The site on UPF0235 protein GQ469_05510, from Methanosarcinales, poses a mixed chemical problem. It combines exposed backbone, which offers hydrogen bonds, with methionines and leucines bordered by charged side chains. A nanobody has to cover the nonpolar surface without burying polar groups that lack a partner.

Target: MSIKDAVRDGGDGVLIDIEVTPGTKTVKVPSGYNPWRKRIEVRLSREAQKGKANQQLIRELSGMLGIKENDVTLISGHTAHKKTVRIRGMNLEQVLNLMESMVDKL

Starting nanobody: QVQLVESGGGLVQAGGSLRLSCAASGSISNIITMGWYRQAPGKERELVAAILSSGKLLYADSVKGRFTISRDNAKNTVYLQMNSLKPEDTAVYYCNFVTRRYSGGSTSYHNYWGKGTPVTVSS

Modelled complex:
């Protein structure tokens, strides 16, 4: 619904603002949307240390969107739960609508 | 062992038209997206058009008004009607179906891809 605040045109790709909960028992991509933080929520089973959760995020997003892993780039938040990824190979409308269709009703 | 089979590619003059088809060789359930991607030499693969399970249609900016994606409601078949073709539309076109499953509280996605059908648009 209001996920447009988390997804924007970055010039060299579409940017998605994400908040990761690492080390959970289940993987959920996406797991929701936080309208206060304006971030798409994600639950990952890998630990945050040594970039393991970052690798899992890239694999899950690329699979969900049907693009190559190289088209998903973590551009900020490498050591934080709040992350921004860049998507290449899709325009803003495509990313917004695909992401919205996958998020449960808010 | 499900395969997606594309057809309809080939060589065409600028301004011409082609219609691509893509059919599954078996049964696929839980499809959330049917789409067409393309990759030109030296470029990244891009989403050209998609149909979401809601019926919403999505297009790349470069093809809006020229390309039309559609599906056969009775079959797992998707089409791409490509009109007013330009040399920059030259690429290998790939059909893709994305499925989503929930199992044990986790989501998982699976992508089915065709082998690709070349489209060459000459000037």
């Amino acid at each position: 619904m209001s996920i447009k605040d988390a997804v924007r045109d970055g010039g060299d790709g579409v940017l998605i603002d994400i908040e990761v909960t690492p080390g959970t028992k289940t993987v959920k991509v996406p797991s929701g949307y936080n309208p206060w933080r304006k971030r798409i929520e994600v639950r990952l089973s890998r630990e945050a240390q040594k970039g393991k959760a970052n690798q899992q995020l890239i694999r899950e997003l690329s699979g969900m969107l049907g693009i190559k892993e190289n088209d998903v780039t973590l551009i900020s938040g490498h050591t934080a739960h709040k992350k921004t990824v860049r998507i290449r190979g899709m325009n803003l409308e495509q990313v917004l609508n695909l992401m919205e269709s996958m998020v449960d009703k808010l | 062992q499900v395969q997606l089979v594309e057809s309809g590619g080939g060589l065409v003059q600028a301004g011409g038209s082609l219609r691509l088809s893509c059919a599954a060789s078996g049964s696929i359930s839980n499809i959330i997206t049917m789409g067409w991607y393309r990759q030109a030499p030296g470029k990244e693969r891009e989403l050209v058009a998609a149909i979401l399970s809601s019926g919403k249609l999505l297009y790349a900016d470069s093809v809006k008004g020229r390309f039309t994606i559609s599906r056969d409601n009775a079959k797992n078949t998707v089409y791409l009607q490509m009109n007013s073709l330009k040399p920059e539309d030259t690429a290998v076109y790939y059909c893709n179906f994305v499925t989503r499953r929930y199992s044990g509280g986790s989501t998982s996605y699976h992508n089915y891809w065709g082998k690709g059908t070349p489209v060459t648009v000459s000037s």

Every structure and binding effect described here is predicted by computation, not measured. Numbering runs sequentially along each chain, without an antibody scheme. Mutations are always in the nanobody, and each candidate is built on and compared with the working design, the best so far.

## Candidate 1

T107L, in CDR3, improves predicted binding. Threonine hydrogen-bonds to the backbone of target V27 and V29. Leucine keeps the backbone pairing with V27, gives up the V29 bond and packs against target K28, whose long hydrocarbon stem plausibly suits a nonpolar neighbour. The mutation is carried forward.

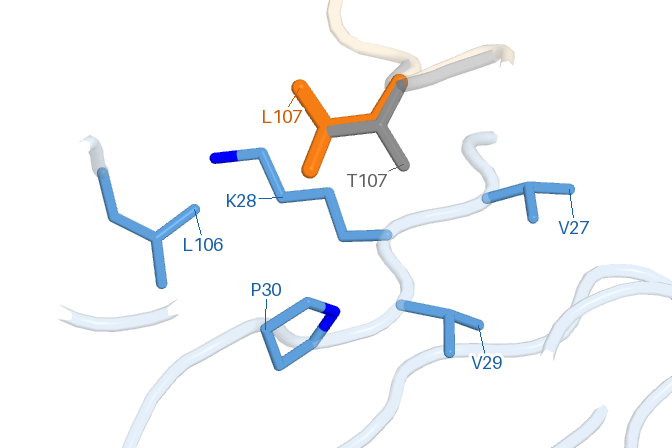
T107L beside target V27, K28 and V29, with the old side chain gray, the new one orange and target residues blue. The close-ups each come from a single predicted structure, whose polar contacts are dashed; some don't hold up in repeat predictions, and the text doesn't count them.

## Candidate 2

With Y109H/N111Q in CDR3, the modelled interface improves. Histidine stays against target M64 but loses tyrosine's contacts with V29 and M102, while binder L107 gains a backbone bond to V29. Glutamine trades asparagine's bond to target G63 for bonds to the S62 and I67 backbone, perhaps through longer reach, and packs on G63 and G66. Both mutations are kept, their contributions unseparated.

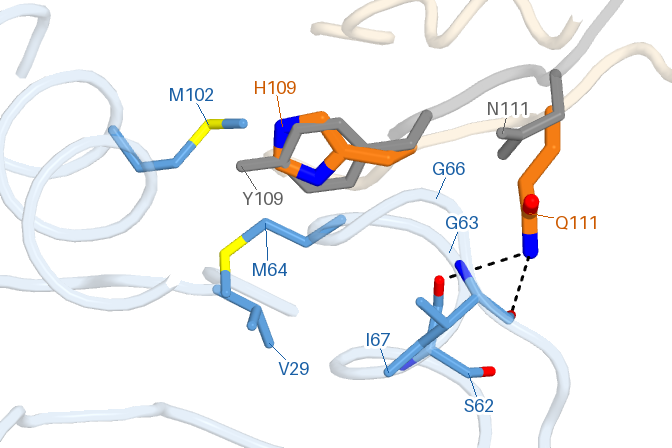
Y109H/N111Q with target V29, S62, G63, M64 and I67.

## Candidate 3

L58F/S108G sharply reduces predicted binding. In CDR2, L58 rests on target N97, and in CDR3, S108 grazes target E60; neither replacement holds a steady contact. The nanobody shifts, losing framework links to target R88 and G89. Aromatic bulk or a looser loop could be responsible.

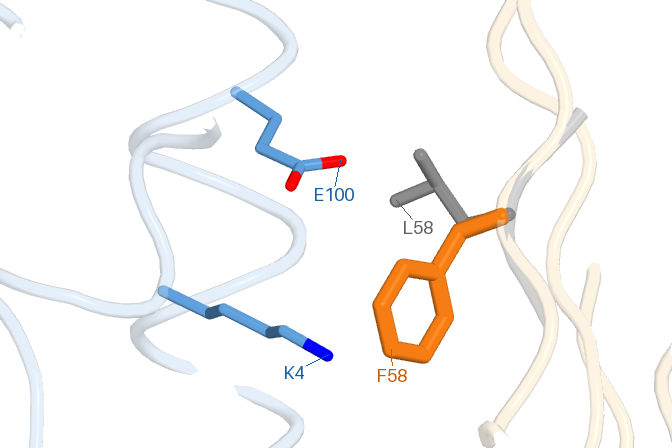
L58F near target K4 and E100, with the old binder laid onto the new pose.

## Candidate 4

The modelled interface deteriorates badly with L107F/H109E. No reliable pose emerges to compare with the old contacts along target V27 to V29 and at M64. A carboxylate may be a poor neighbour for methionine, but the pair cannot be disentangled.

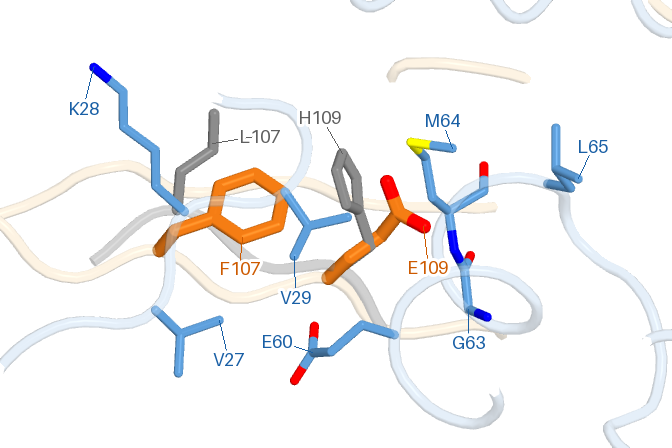
L107F/H109E laid onto the earlier pose, near target V27, K28, V29 and M64.

## Candidate 5

L52K/H109Y leaves predicted binding greatly reduced, with no dependable pose. L52 in CDR2 normally covers target N97 and L98, and H109 meets M64. Since earlier designs accommodate Y109, suspicion falls on placing a charge beside L98, though this is not tested alone.

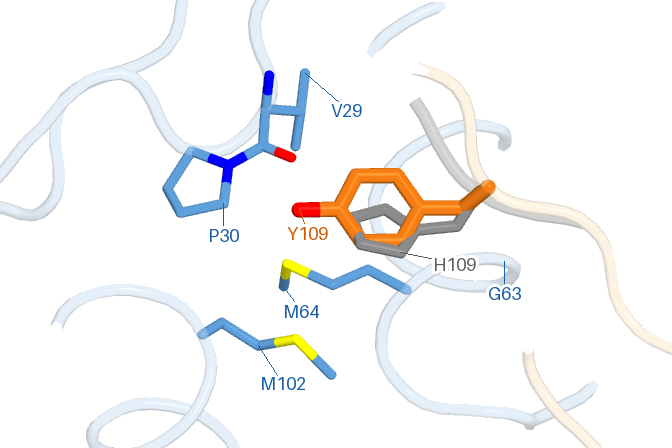
H109Y laid onto the earlier pose, near target V29, M64 and M102.

## Candidate 6

Under V98Q/S108E, the modelled interface deteriorates severely, and the nanobody's placement becomes uncertain. V98 in CDR3 lies lightly against target G63, M64 and G66, where glutamine may not fit. Glutamate at 108 might also repel target E60.

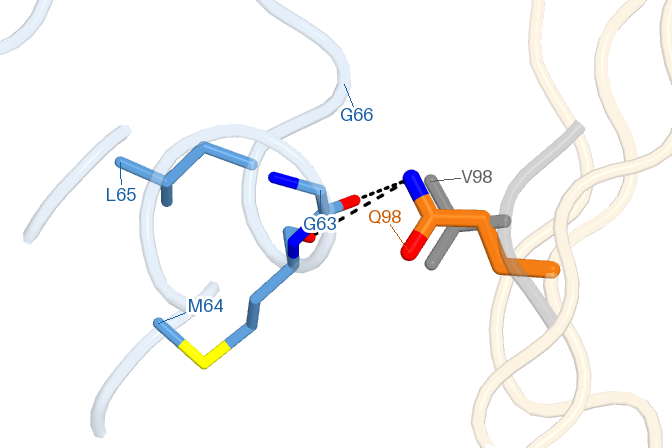
V98Q beside target G63, M64, L65 and G66.

## Candidate 7

Predicted binding is much reduced by Y59F/S106K. Y59 in CDR2 only brushes target N91 and Q94, whereas S106 in CDR3 packs on target V27 and bonds to its backbone. Lysine may disrupt that close fit, but without a trustworthy pose the cause stays open.

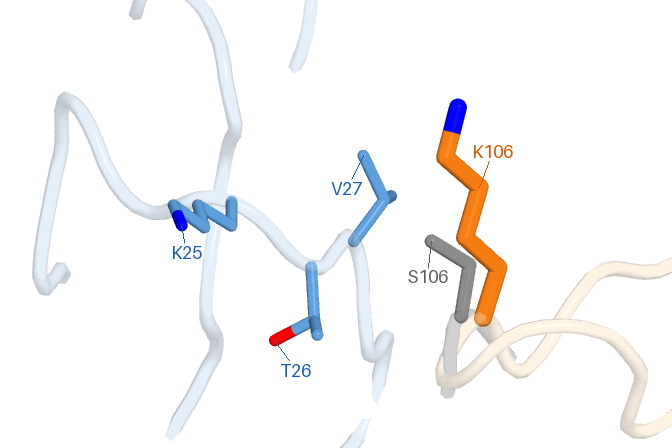
S106K near target K25, T26 and V27.

## Candidate 8

R100D/L107F, in CDR3, strongly reduces predicted binding. Aspartate exchanges arginine's bond to the target M102 backbone for a salt bridge with target K105. Phenylalanine preserves the strand pairing but packs on target V29 and L106 instead of K28. Framework L47 also loses contacts with target M90 and Q94. A new salt bridge need not repay what is lost.

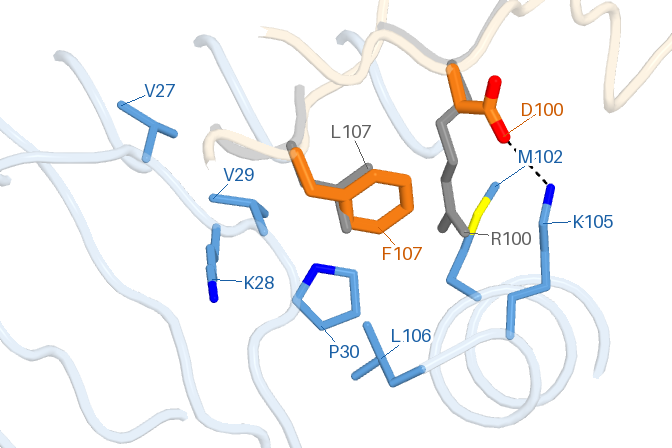
R100D/L107F with target K28, V29, M102, K105 and L106.

## Candidate 9

With L58I/Y59W in CDR2, the modelled interface deteriorates. Isoleucine adds target Q94 and L98 to leucine's N97 contact, and residue 59 gains a backbone bond to Q94. However, binder L47 loses its bond to Q94 and L52 leaves L98, so the newcomers seem to displace their neighbours.

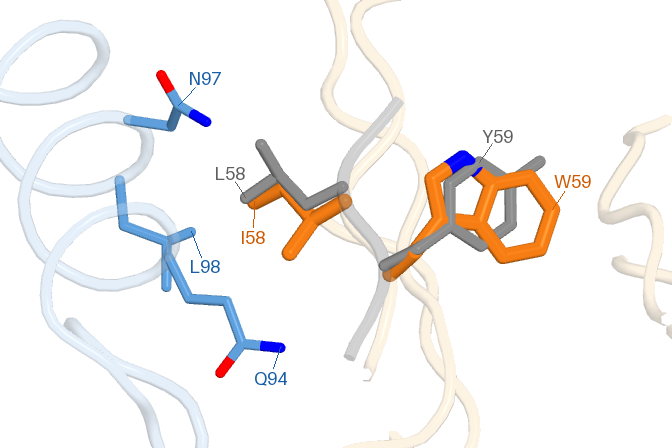
L58I/Y59W against target Q94, N97 and L98.

## Candidate 10

S53T/G105K reduces predicted binding substantially. In CDR2, threonine turns serine's faint contact with target K105 into a hydrogen bond. The new CDR3 lysine, like the glycine, hardly reaches target T26 and V27, and binder R100 loses its bond to target M102. Removing glycine may strain the loop.

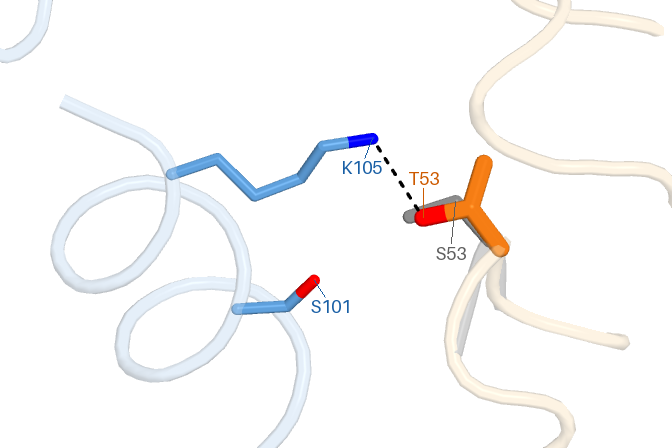
S53T beside target S101 and K105.

## Candidate 11

The modelled interface deteriorates markedly with N96Q/G105D in CDR3. Both marginal contacts become closer: glutamine bonds to the target G66 backbone, and aspartate packs on target T26. Yet framework links to target R88 and G89 disappear, suggesting that local gains unsettle the wider fit.

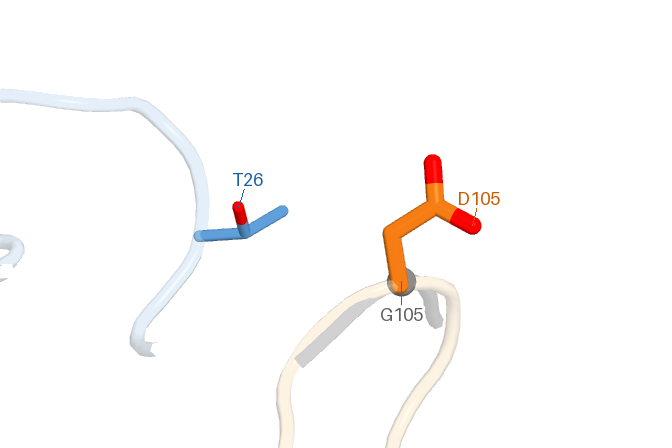
G105D next to target T26.

## Candidate 12

V98N/H109W brings a large reduction in predicted binding. Asparagine adds a bond to the target M64 backbone, while tryptophan spreads beyond M64 to V29, P30 and M102. Binder I32 loses target M102, and E44 loses its salt bridge to target R88. The larger ring may compete with existing packing.

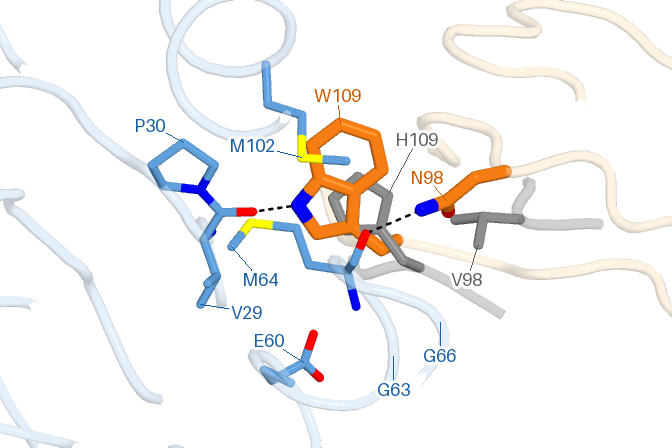
V98N/H109W among target V29, P30, M64 and M102.

## Candidate 13

With L58G/V98L, the modelled interface deteriorates heavily and no convincing pose remains. Glycine removes the side chain that meets target N97, while leucine adds bulk near target G63, M64 and G66. Either could be at fault.

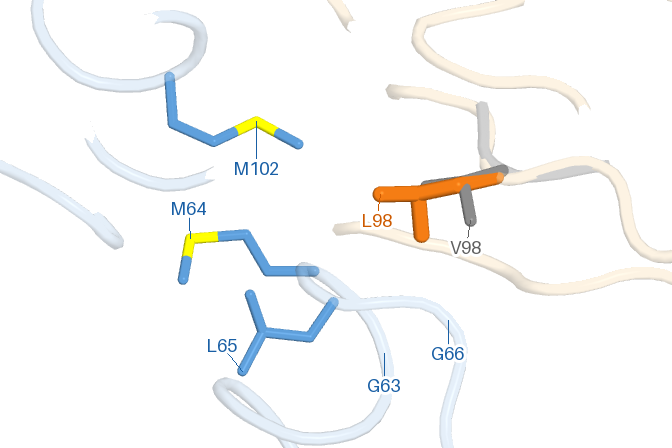
V98L laid onto the earlier pose, near target G63, M64 and G66.

## Candidate 14

Predicted binding is improved by S103T/S108T in CDR3. Residue 103 has no stable target contact before or after. At 108, serine's glancing contact with target E60 becomes packing on both V27 and E60. The added methyl group plausibly fills a small gap, although an effect of T103 on the loop is possible. Both join the working design.

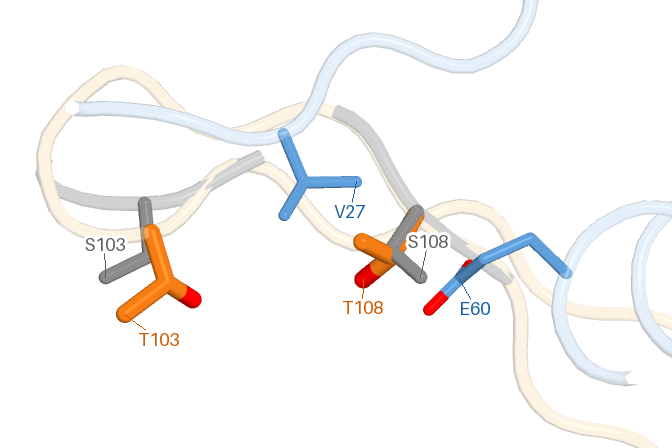
S103T/S108T with target V27 and E60.

## Candidate 15

I32M/S106T leaves predicted binding essentially unchanged. In CDR1, methionine keeps isoleucine's contact with target M102 and adds K105, while threonine reproduces serine's bond and packing at target V27. Gains and losses elsewhere appear to cancel, and the working design stays.

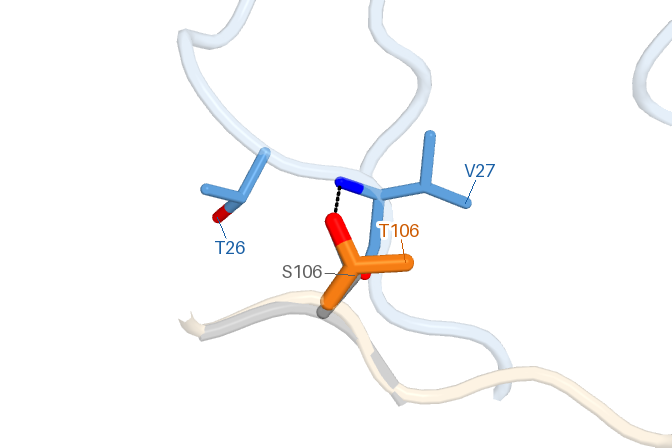
S106T beside target T26 and V27.

## Candidate 16

G104E/S106F makes the modelled interface deteriorate steeply. Residue 104 still only skims target T26. Phenylalanine packs on target T26 and V27 but lacks serine's hydrogen bond, and binder T108 loses target E60. The missing hydroxyl may matter, as may the lost flexibility of glycine.

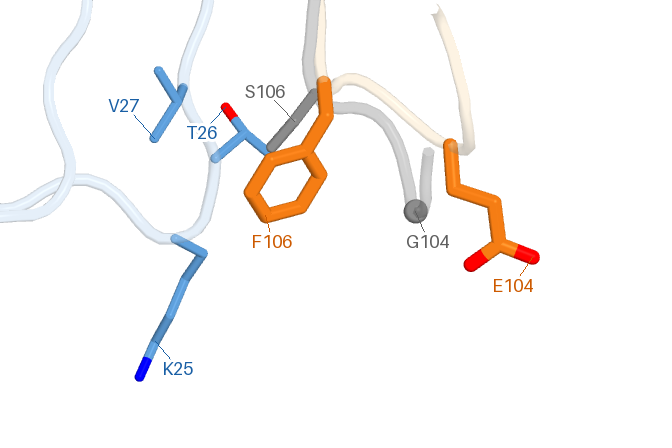
G104E/S106F near target K25, T26 and V27.

## Candidate 17

N96S reduces predicted binding. Asparagine packs against target G66 in the working design, and the shorter serine apparently cannot reach it. Framework Y37 and W113 also lose their packing on target I67 and K68, respectively, suggesting that N96 helps seat this loop.

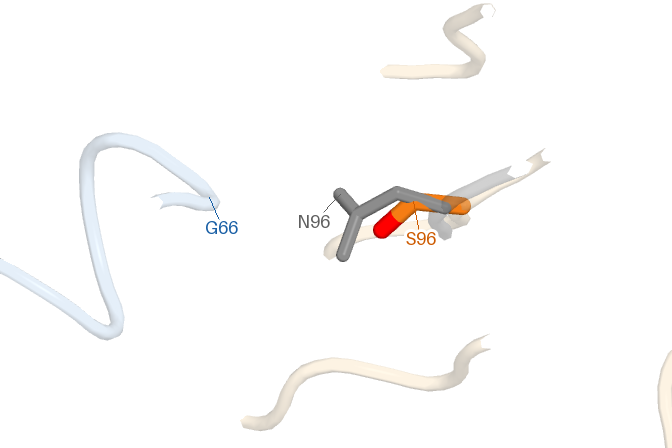
N96S opposite target G66.

## Candidate 18

Predicted binding is greatly reduced with T33Y in CDR1. Threonine scarcely meets target L98 and M102, whereas tyrosine packs on L65 and L98 and bonds to the L65 backbone. Binder W113 loses target K68, but the contacts do not explain so large a decline; crowding is one possibility.

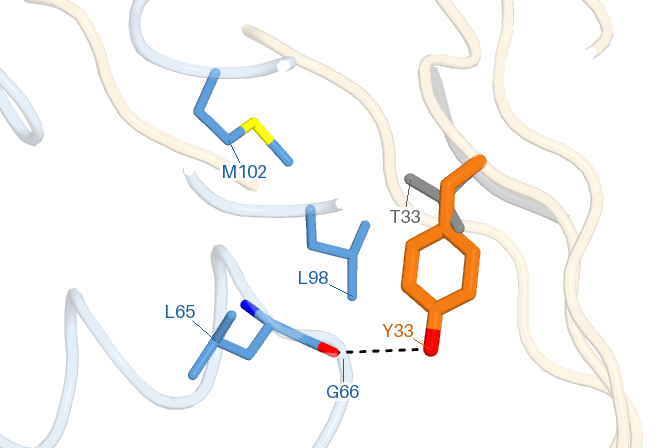
T33Y among target L65, G66, L98 and M102.

## Candidate 19

The modelled interface deteriorates drastically with G104T/H109M, which yields no reliable pose. G104 lies just within reach of target T26, and H109 rests on target M64. A stiffer loop or the loss of the ring could account for the result.

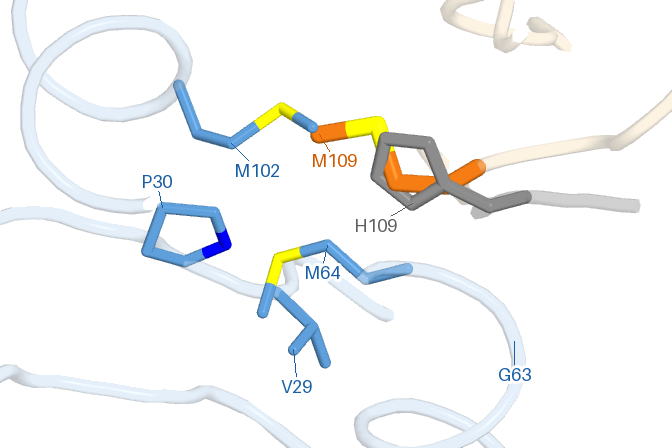
H109M laid onto the earlier pose, near target V29, M64 and M102.

## What the predictions favor

The best design is candidate 14, carrying S103T/T107L/S108T/Y109H/N111Q, all in CDR3. Its predicted binding is greatly improved over the start, and its interface is modelled with confidence.

Final nanobody: QVQLVESGGGLVQAGGSLRLSCAASGSISNIITMGWYRQAPGKERELVAAILSSGKLLYADSVKGRFTISRDNAKNTVYLQMNSLKPEDTAVYYCNFVTRRYTGGSLTHHQYWGKGTPVTVSS

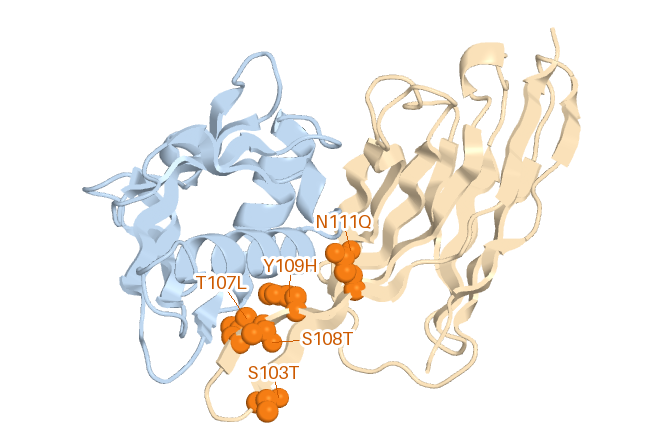
The final complex, with the target pale blue, the binder pale orange and side chains that differ from the start as orange spheres.

Along the target's V27 to V29 strand, the predictions favor backbone pairing with leucine at binder position 107, flanked by small hydroxyl side chains: serine or threonine at 106 and threonine at 108. Around target S62 to I67, they favor H109 together with Q111, whose amide reaches exposed backbone, and asparagine at 96.

The rest of the modelled interface is inherited. Nonpolar I32, L52 and L58 cover the target helix from N97 to M102, and R100 bonds to its backbone. The framework contributes Y37 and W113 at target G66 to K68, L47 at G89, M90 and Q94, and salt bridges from E44 and K64 to target R88 and E93.

The predictions disfavor tyrosine at 33 and serine at 96. Candidates that introduce charges, add large aromatics or replace G104 or G105 also fare poorly, though paired mutations leave individual blame uncertain. Extra contacts often accompany a worse result, so the favored changes are modest ones that preserve the strand pairing and the framework's hold.